Designing a nanobody against Replication factor A protein 3

The target is Replication factor A protein 3 from Pezizomycotina.

Target sequence: MADQTPRINAPLLEQFTHQTVRILGKVTQLRGEQATIDASGNINLHLNRDSHLTLNNAVEVIGKVNQDLSVRVLSSTDFGSNIDFTAADAVVDVTHRYKEIFYGED

Starting nanobody, numbered sequentially along the chain: QVQLVESGGGSVQAGGSLRLSCAASGQTEGIAFMGWFRQAPGKEREGVAALDLIFLDTYYADSVKGRFTVSLDNAKNTVYLQMNSLKPEDTALYYCAAWRYTGSGSDRPSTTLYWGQGTQVTVSA

Here is the predicted structure of the unmutated complex.
């Protein structure tokens, strides 16, 4: 059996501290090994050496939520510039409203 | 409004296979998820499998993992449930469900859940 890494956005960060999550967001700032994405709110990212983000593109990050609500990136995937973020938010909303179906206890 | 029509149910012996279909029609452009639920007599409805239509992630109940596969024919707005290695405990009325989102103007999308009428699956020992 495989547990899905939960998909979240900025409003859910507080509920997922110290957990590994998936976040789709638009890259709004890049500075060295730090970045900001907009995923229904700003999320600060601590990048690793393999992270290759593109300003103004959508990116999916898999990362661990820190206590200060920043995210330490484990991996990233560029999704380009043609992403429907309203649909992405709907996916997040449904999966967390129906956690017992989508994310299971076991 | 969204209409969901299930088909493919029937009777089969244990170890057999069935493929369920659920065709969506109406205002389908806002559907973010489609999935399958089931209800056996005297039990509560439970989730079986689902597929998000945005990222194409799939979700399965532990009891069906490795035996059931959910898939999508996007051109037909149709989701399928391939059920292999069927067991008598899989006997149930199977319902298709769809979640349609609306409105980018709110702080978060509003979603509406739609149900099909169900298709019976019976697995005999």
């Amino acid at each position: 059996m495989a547990d899905q890494t939960p998909r979240i956005n900025a409003p859910l960060l507080e509920q997922f501290t110290h957990q590994t999550v998936r976040i789709l967001g638009k890259v709004t700032q890049l500075r060295g090994e730090q970045a900001t994405i907009d995923a229904s709110g700003n999320i600060n990212l601590h990048l690793n050496r393999d992270s290759h983000l593109t300003l103004n593109n959508a990116v999916e990050v898999i990362g661990k939520v820190n206590q200060d609500l920043s995210v330490r990136v484990l991996s990233s995937t560029d999704f380009g510039s043609n992403i429907d973020f309203t649909a992405a938010d709907a996916v997040v909303d449904v999966t967390h409203r129906y956690k017992e179906i989508f994310y299971g206890e076991d | 409004q969204v209409q969901l029509v299930e088909s493919g149910g029937g009777s089969v012996q244990a170890g057999g296979s069935l493929r369920l279909s659920c065709a969506a029609s109406g205002q389908t452009e806002g559907i973010a998820f489609m999935g399958w639920f089931r209800q056996a007599p005297g039990k509560e409805r439970e989730g079986v499998a689902a597929l998000d239509l945005i990222f194409l992630d799939t979700y399965y109940a532990d009891s069906v993992k490795g035996r059931f596969t959910v898939s999508l024919d996007n051109a037909k707005n149709t989701v399928y449930l391939q059920m292999n290695s069927l067991k008598p405990e899989d006997t149930a009325l199977y319902y298709c469900a769809a979640w349609r989102y609306t409105g980018s103007g709110s702080d978060r999308p509003s979603t509406t859940l739609y149900w099909g009428q169900g298709t019976q699956v019976t697995v005999s020992a």

All structures and binding effects described here are predicted by computation, and none has been measured.

Problem 1. The starting nanobody is the first incumbent, the best design so far, which each round modifies and competes against. How does D52F in its CDR2 fare?

Solution. It comes out behind in the prediction. Aspartate rests against target V91, while phenylalanine also reaches T95 and F102. However, the binder shifts: its F37 gains target Y98, but its F33 loses V91 and T95, and its I54 loses V91. The ring probably crowds out neighbors already covering this surface.

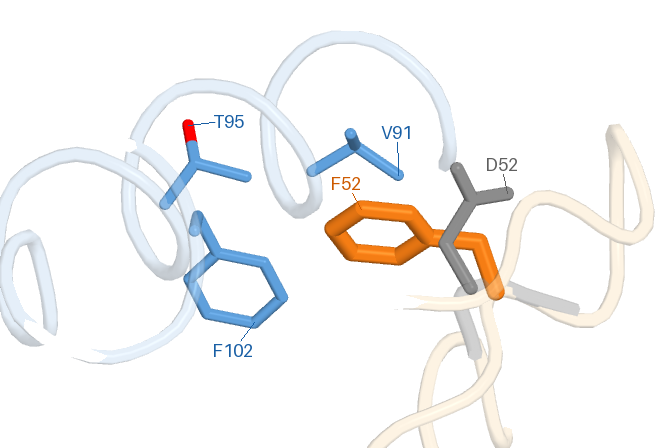
D52F beside target V91, T95 and F102, with the old side chain gray, the new one orange and target residues blue. These views use one predicted model apiece and draw its polar contacts as dashes; some don't hold up in repeat predictions, and the text doesn't count them.

Problem 2. What does Y59P, also in CDR2, do?

Solution. The predicted effect is negative. Tyrosine lies against target F102, whereas the proline variant cannot be placed reliably on the target. Proline removes the aromatic ring and constrains the backbone, and either could be responsible.

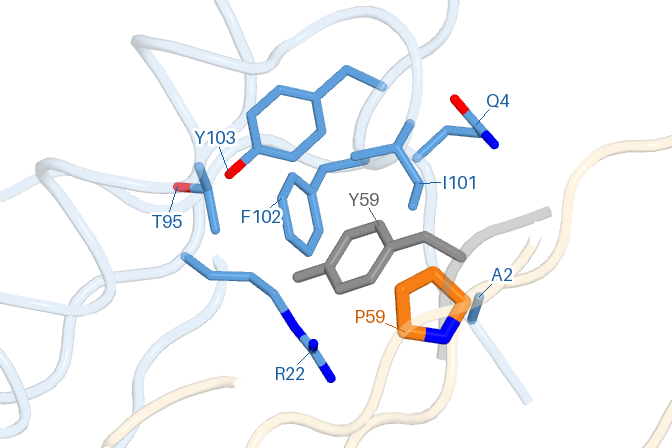
Y59P with nearby target residues, including T95, I101 and F102.

Problem 3. Is the CDR2 replacement F55T favored?

Solution. The calculation disfavors it. Phenylalanine sits among target R7, L24, F79, A88 and V91, a largely hydrophobic patch where strands meet a helix. No dependable arrangement emerges for threonine, which is presumably too small and polar to fill the site.

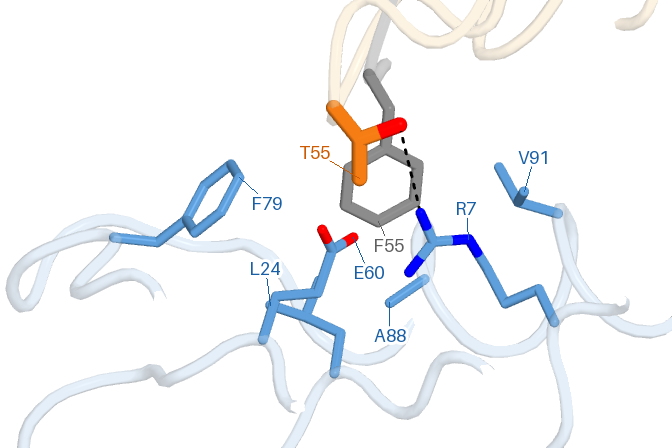
F55T amid target R7, L24, F79, A88 and V91.

Problem 4. How does F55L+R108N, spanning CDR2 and CDR3, compare with the incumbent?

Solution. The pair is computed to be unfavorable. Leucine keeps target R7 and L24 but gives up F79, A88 and V91. Asparagine loses arginine's salt bridge to target D93, and the hydrogen bond from binder T111 to target R97 also disappears. This round alone cannot divide the cost between the replacements.

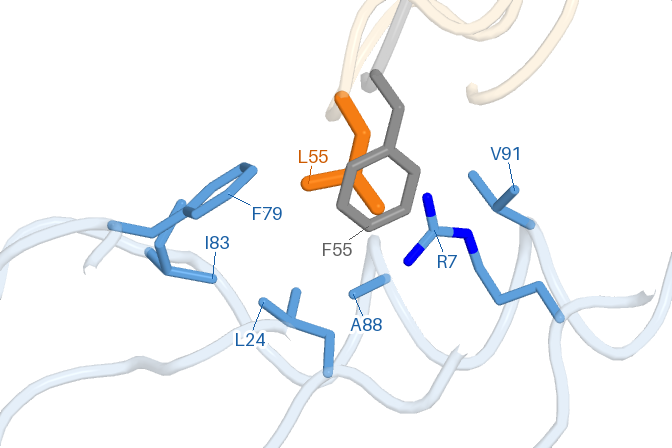
F55L with target R7, L24, F79, A88 and V91.

Problem 5. What happens with F55A?

Solution. Alanine falls behind in the prediction. Phenylalanine's broad contact shrinks to a graze of target R7, E60 and F79, and binder D57 ends up near the similarly negative target E60. Taken with threonine and leucine, this suggests that the patch needs a large hydrophobic side chain.

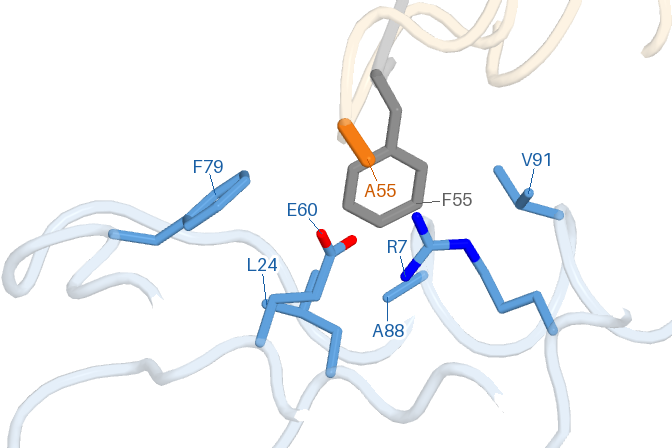
F55A near target R7, L24, E60 and F79.

Problem 6. Does R108H in CDR3 change the prediction?

Solution. It comes out about level, so the incumbent stays. The salt bridge to target D93 gives way to faint contact with D93 and R97, while binder Y59 picks up target M1. Salt bridges exposed to water often contribute little, which may be the case here.

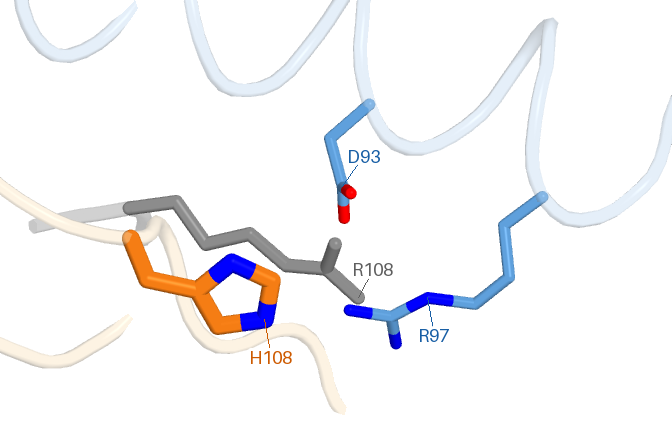
R108H beside target D93 and R97.

Problem 7. What about R108L?

Solution. The computed effect is neutral, and leucine is not adopted. It makes no lasting contact with the target, so the bridge to D93 again looks dispensable. By inference, F55L is the likelier source of the loss in round 4.

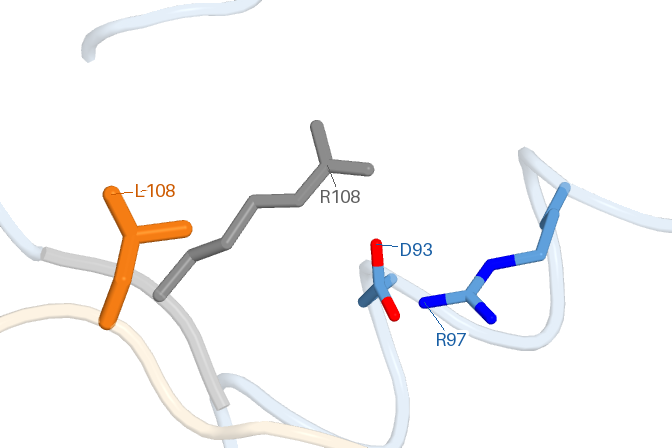
R108L with target D93 and R97.

Problem 8. How does Y59M in CDR2 fare?

Solution. The calculation has no real preference, and tyrosine stays. Methionine preserves the contact with target F102 and adds T95, while binder T111 loses target V94. A flexible hydrophobic chain can apparently stand in for the ring, although proline cannot.

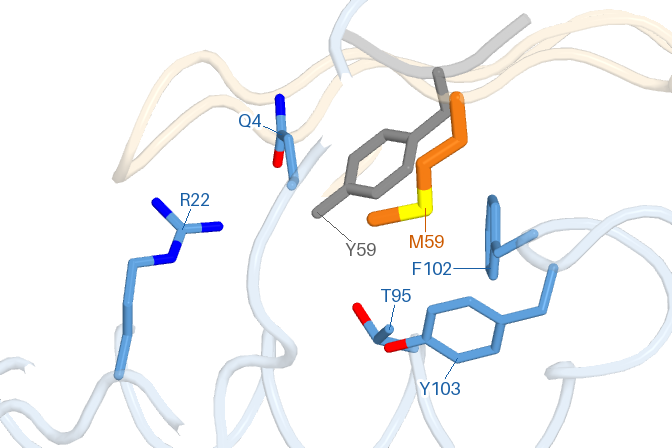
Y59M with target residues including T95 and F102.

Problem 9. What is the effect of P109V in CDR3?

Solution. It roughly ties in the prediction and is set aside. Valine keeps proline's contacts with target D89 and A90 and adds T86. Binder T111 gains a hydrogen bond to target D93, but binder W99 loses target F102, so the changes may cancel.

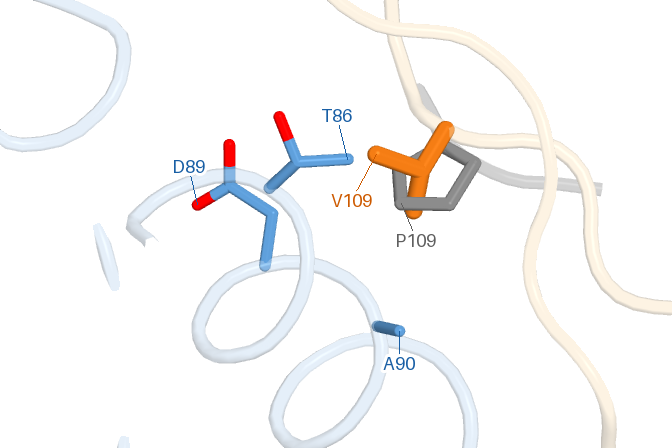
P109V against target T86, D89 and A90.

Problem 10. Where does the CDR2 pair F55N+Y59W land?

Solution. It lands far behind in the prediction. The incumbent's F55 fills the patch around target L24 and F79, and its Y59 meets target F102, but the variant yields no trustworthy complex to compare. A cost from polar asparagine would fit the other results at position 55, though tryptophan's share is unknown.

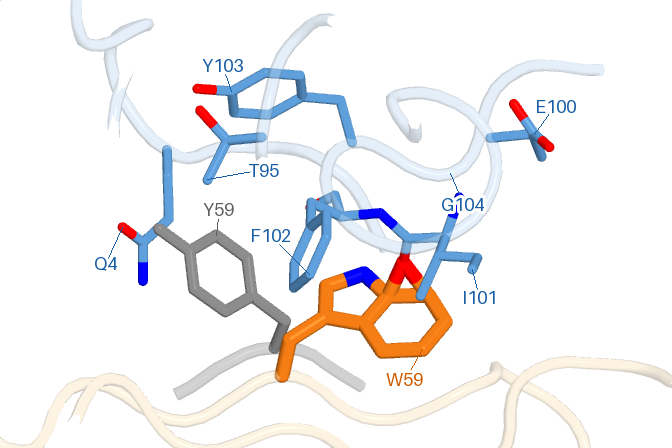
Y59W near target T95, I101, F102 and Y103.

Problem 11. What does I54F in CDR2 do?

Solution. It is strongly favored by the calculation and becomes the incumbent. Isoleucine touches target A87 and V91. Phenylalanine keeps A87, leaves V91 and extends to L24, I83, D84 and A88. The larger ring probably buries more of the patch that binder F55 already occupies, enough to outweigh a lost hydrogen bond between binder T111 and target R97.

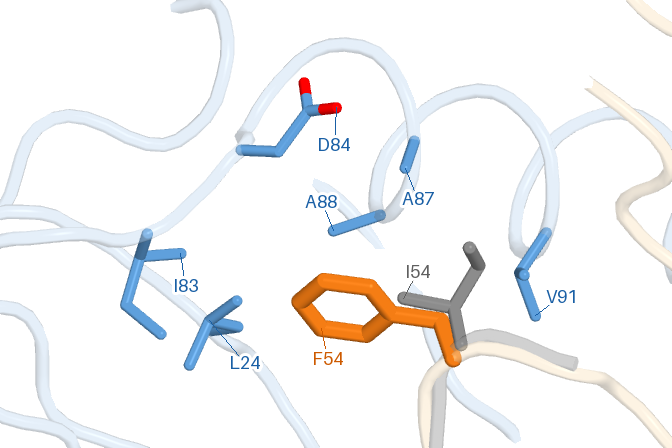
I54F among target L24, I83, D84, A87, A88 and V91.

Problem 12. With I54F in place, how does P109L in CDR3 fare?

Solution. The predicted effect is positive, and P109L is carried forward. In this incumbent, proline only brushes target T86, whereas leucine settles against D89 and A90 on the helix, although binder F54 loses target I83. Leucine's longer reach may explain why it helps where valine does not, but the two are tested on different incumbents.

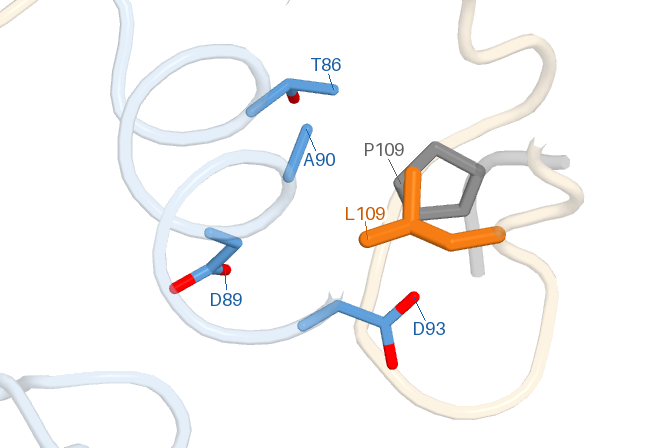
P109L alongside target T86, D89, A90 and D93.

Problem 13. Is W99F in CDR3 favored?

Solution. It is computed to be unfavorable. Tryptophan spans target V94, Y98 and F102, while phenylalanine reaches only V94 and Y98. The smaller ring seems to leave part of this hydrophobic surface uncovered.

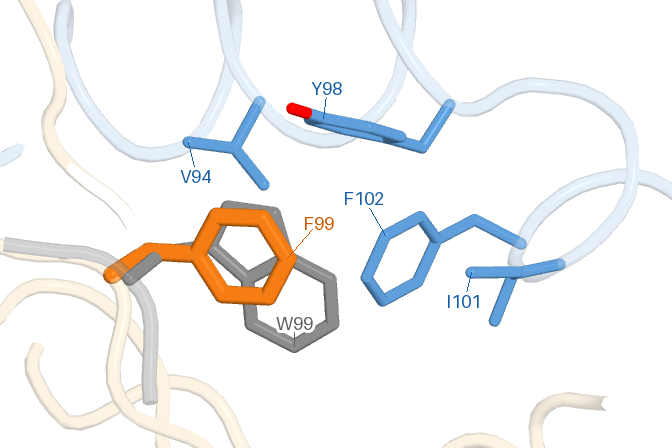
W99F with target V94, Y98, I101 and F102.

Problem 14. What comes of D52G+T58Y in CDR2?

Solution. The prediction is essentially unchanged, and neither replacement is kept. Glycine gives up aspartate's contact with target V91, while position 58, previously without steady contact, gains a backbone hydrogen bond to target Q4. Elsewhere, binder W99 reaches target I101, and binder Y101 and T111 form hydrogen bonds to target D84 and D93, respectively. Against that, binder F54 loses target D84 and binder D57 loses its salt bridge to target R22. Gains and losses plausibly balance.

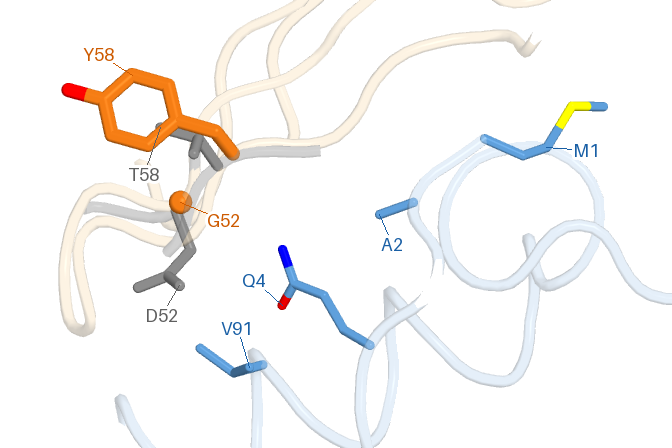
D52G+T58Y with target M1, A2, Q4 and V91.

Problem 15. How does D52Y compare with the incumbent?

Solution. The predicted effect is strongly negative. Aspartate fits against target V91, but with tyrosine the binder finds no convincing placement. Alongside D52F, this suggests that position 52 lacks room for an aromatic ring, even though it faces a hydrophobic residue.

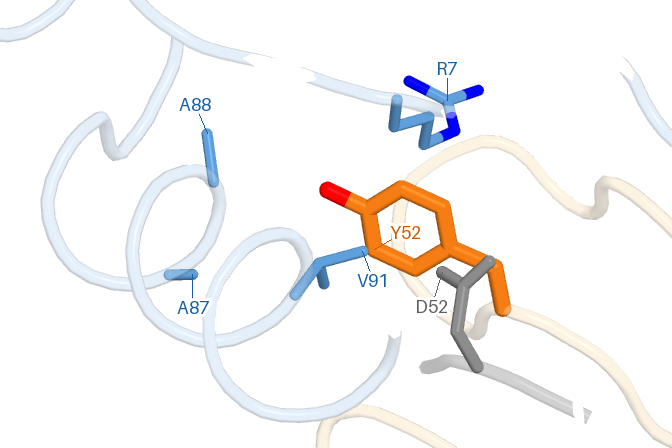
D52Y near target R7, A87, A88 and V91.

Problem 16. What happens with F33W in CDR1?

Solution. Tryptophan is disfavored by the calculation. Both rings meet target V91, V94, T95 and F102, so the contacts do not explain the difference. A strained fit for the bulkier ring is one possibility.

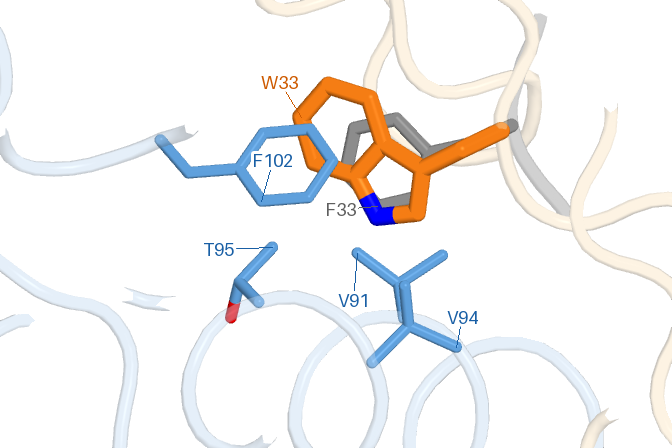
F33W facing target V91, V94, T95 and F102.

Problem 17. How does the CDR1 pair A32V+F33I fare?

Solution. It comes out ahead in the prediction, and both replacements join the incumbent. Alanine touches only target A90, while valine adds A87 and V91. Isoleucine retains phenylalanine's contacts with target V91, V94 and F102 but drops T95, and binder Y101 regains its hydrogen bond to target D84. The branched side chains may fit the helix more closely together, but neither can be credited alone.

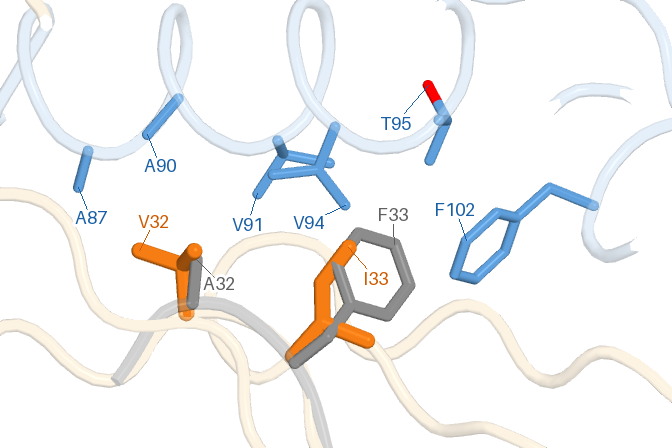
A32V+F33I along target A87, A90, V91, V94, T95 and F102.

Problem 18. What is the effect of W99M in CDR3?

Solution. Methionine is computed to be unfavorable, so tryptophan stays. Both reach target V94, Y98 and F102, but with methionine, binder I33 loses target V91 and binder Y101 loses its hydrogen bond to target D84. As with W99F, a smaller side chain may cover the surface less fully, and here it may also support its neighbors less well.

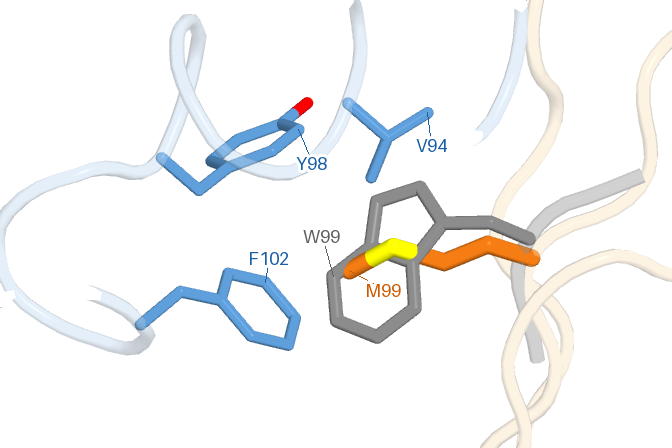
W99M beside target V94, Y98 and F102.

The best design overall carries A32V+F33I+I54F+P109L. It comes out far ahead of the starting nanobody in the prediction, and its interface is modelled with confidence.

Final sequence: QVQLVESGGGSVQAGGSLRLSCAASGQTEGIVIMGWFRQAPGKEREGVAALDLFFLDTYYADSVKGRFTVSLDNAKNTVYLQMNSLKPEDTALYYCAAWRYTGSGSDRLSTTLYWGQGTQVTVSA

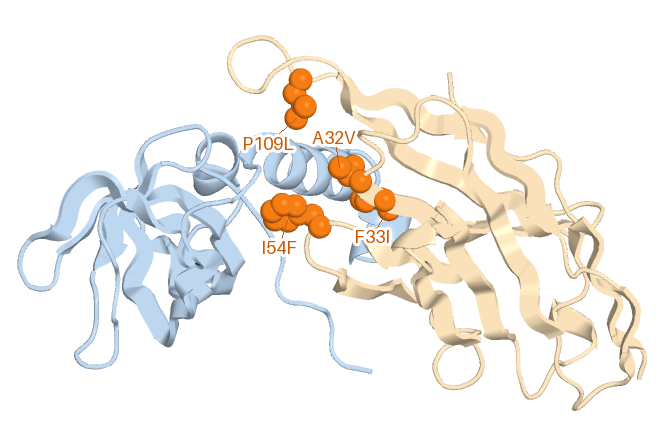
The whole final complex, with the target pale blue, the binder pale orange and side chains that differ from the start as orange spheres.

Against this target, the predictions favor hydrophobic coverage of the helical surface from A87 to F102 and the adjoining patch at L24 and F79. On the binder, that means aromatic rings at 54 and 55, tryptophan at 99, leucine at 109, and valine paired with isoleucine at 32 and 33. Position 59 accepts tyrosine or methionine against target F102. Binder D57 bridges to target R7 and R22, and binder Y101 hydrogen bonds to target D84, though neither position is tested directly. The salt bridge from binder R108 appears optional.

The predictions disfavor smaller or polar side chains at binder position 55, smaller ones at 99, aromatic rings at 52, tryptophan at 33 and proline at 59. Added bulk is favored where it appears to reach uncovered target surface, as at 54 and 109, and disfavored where the interface already seems full.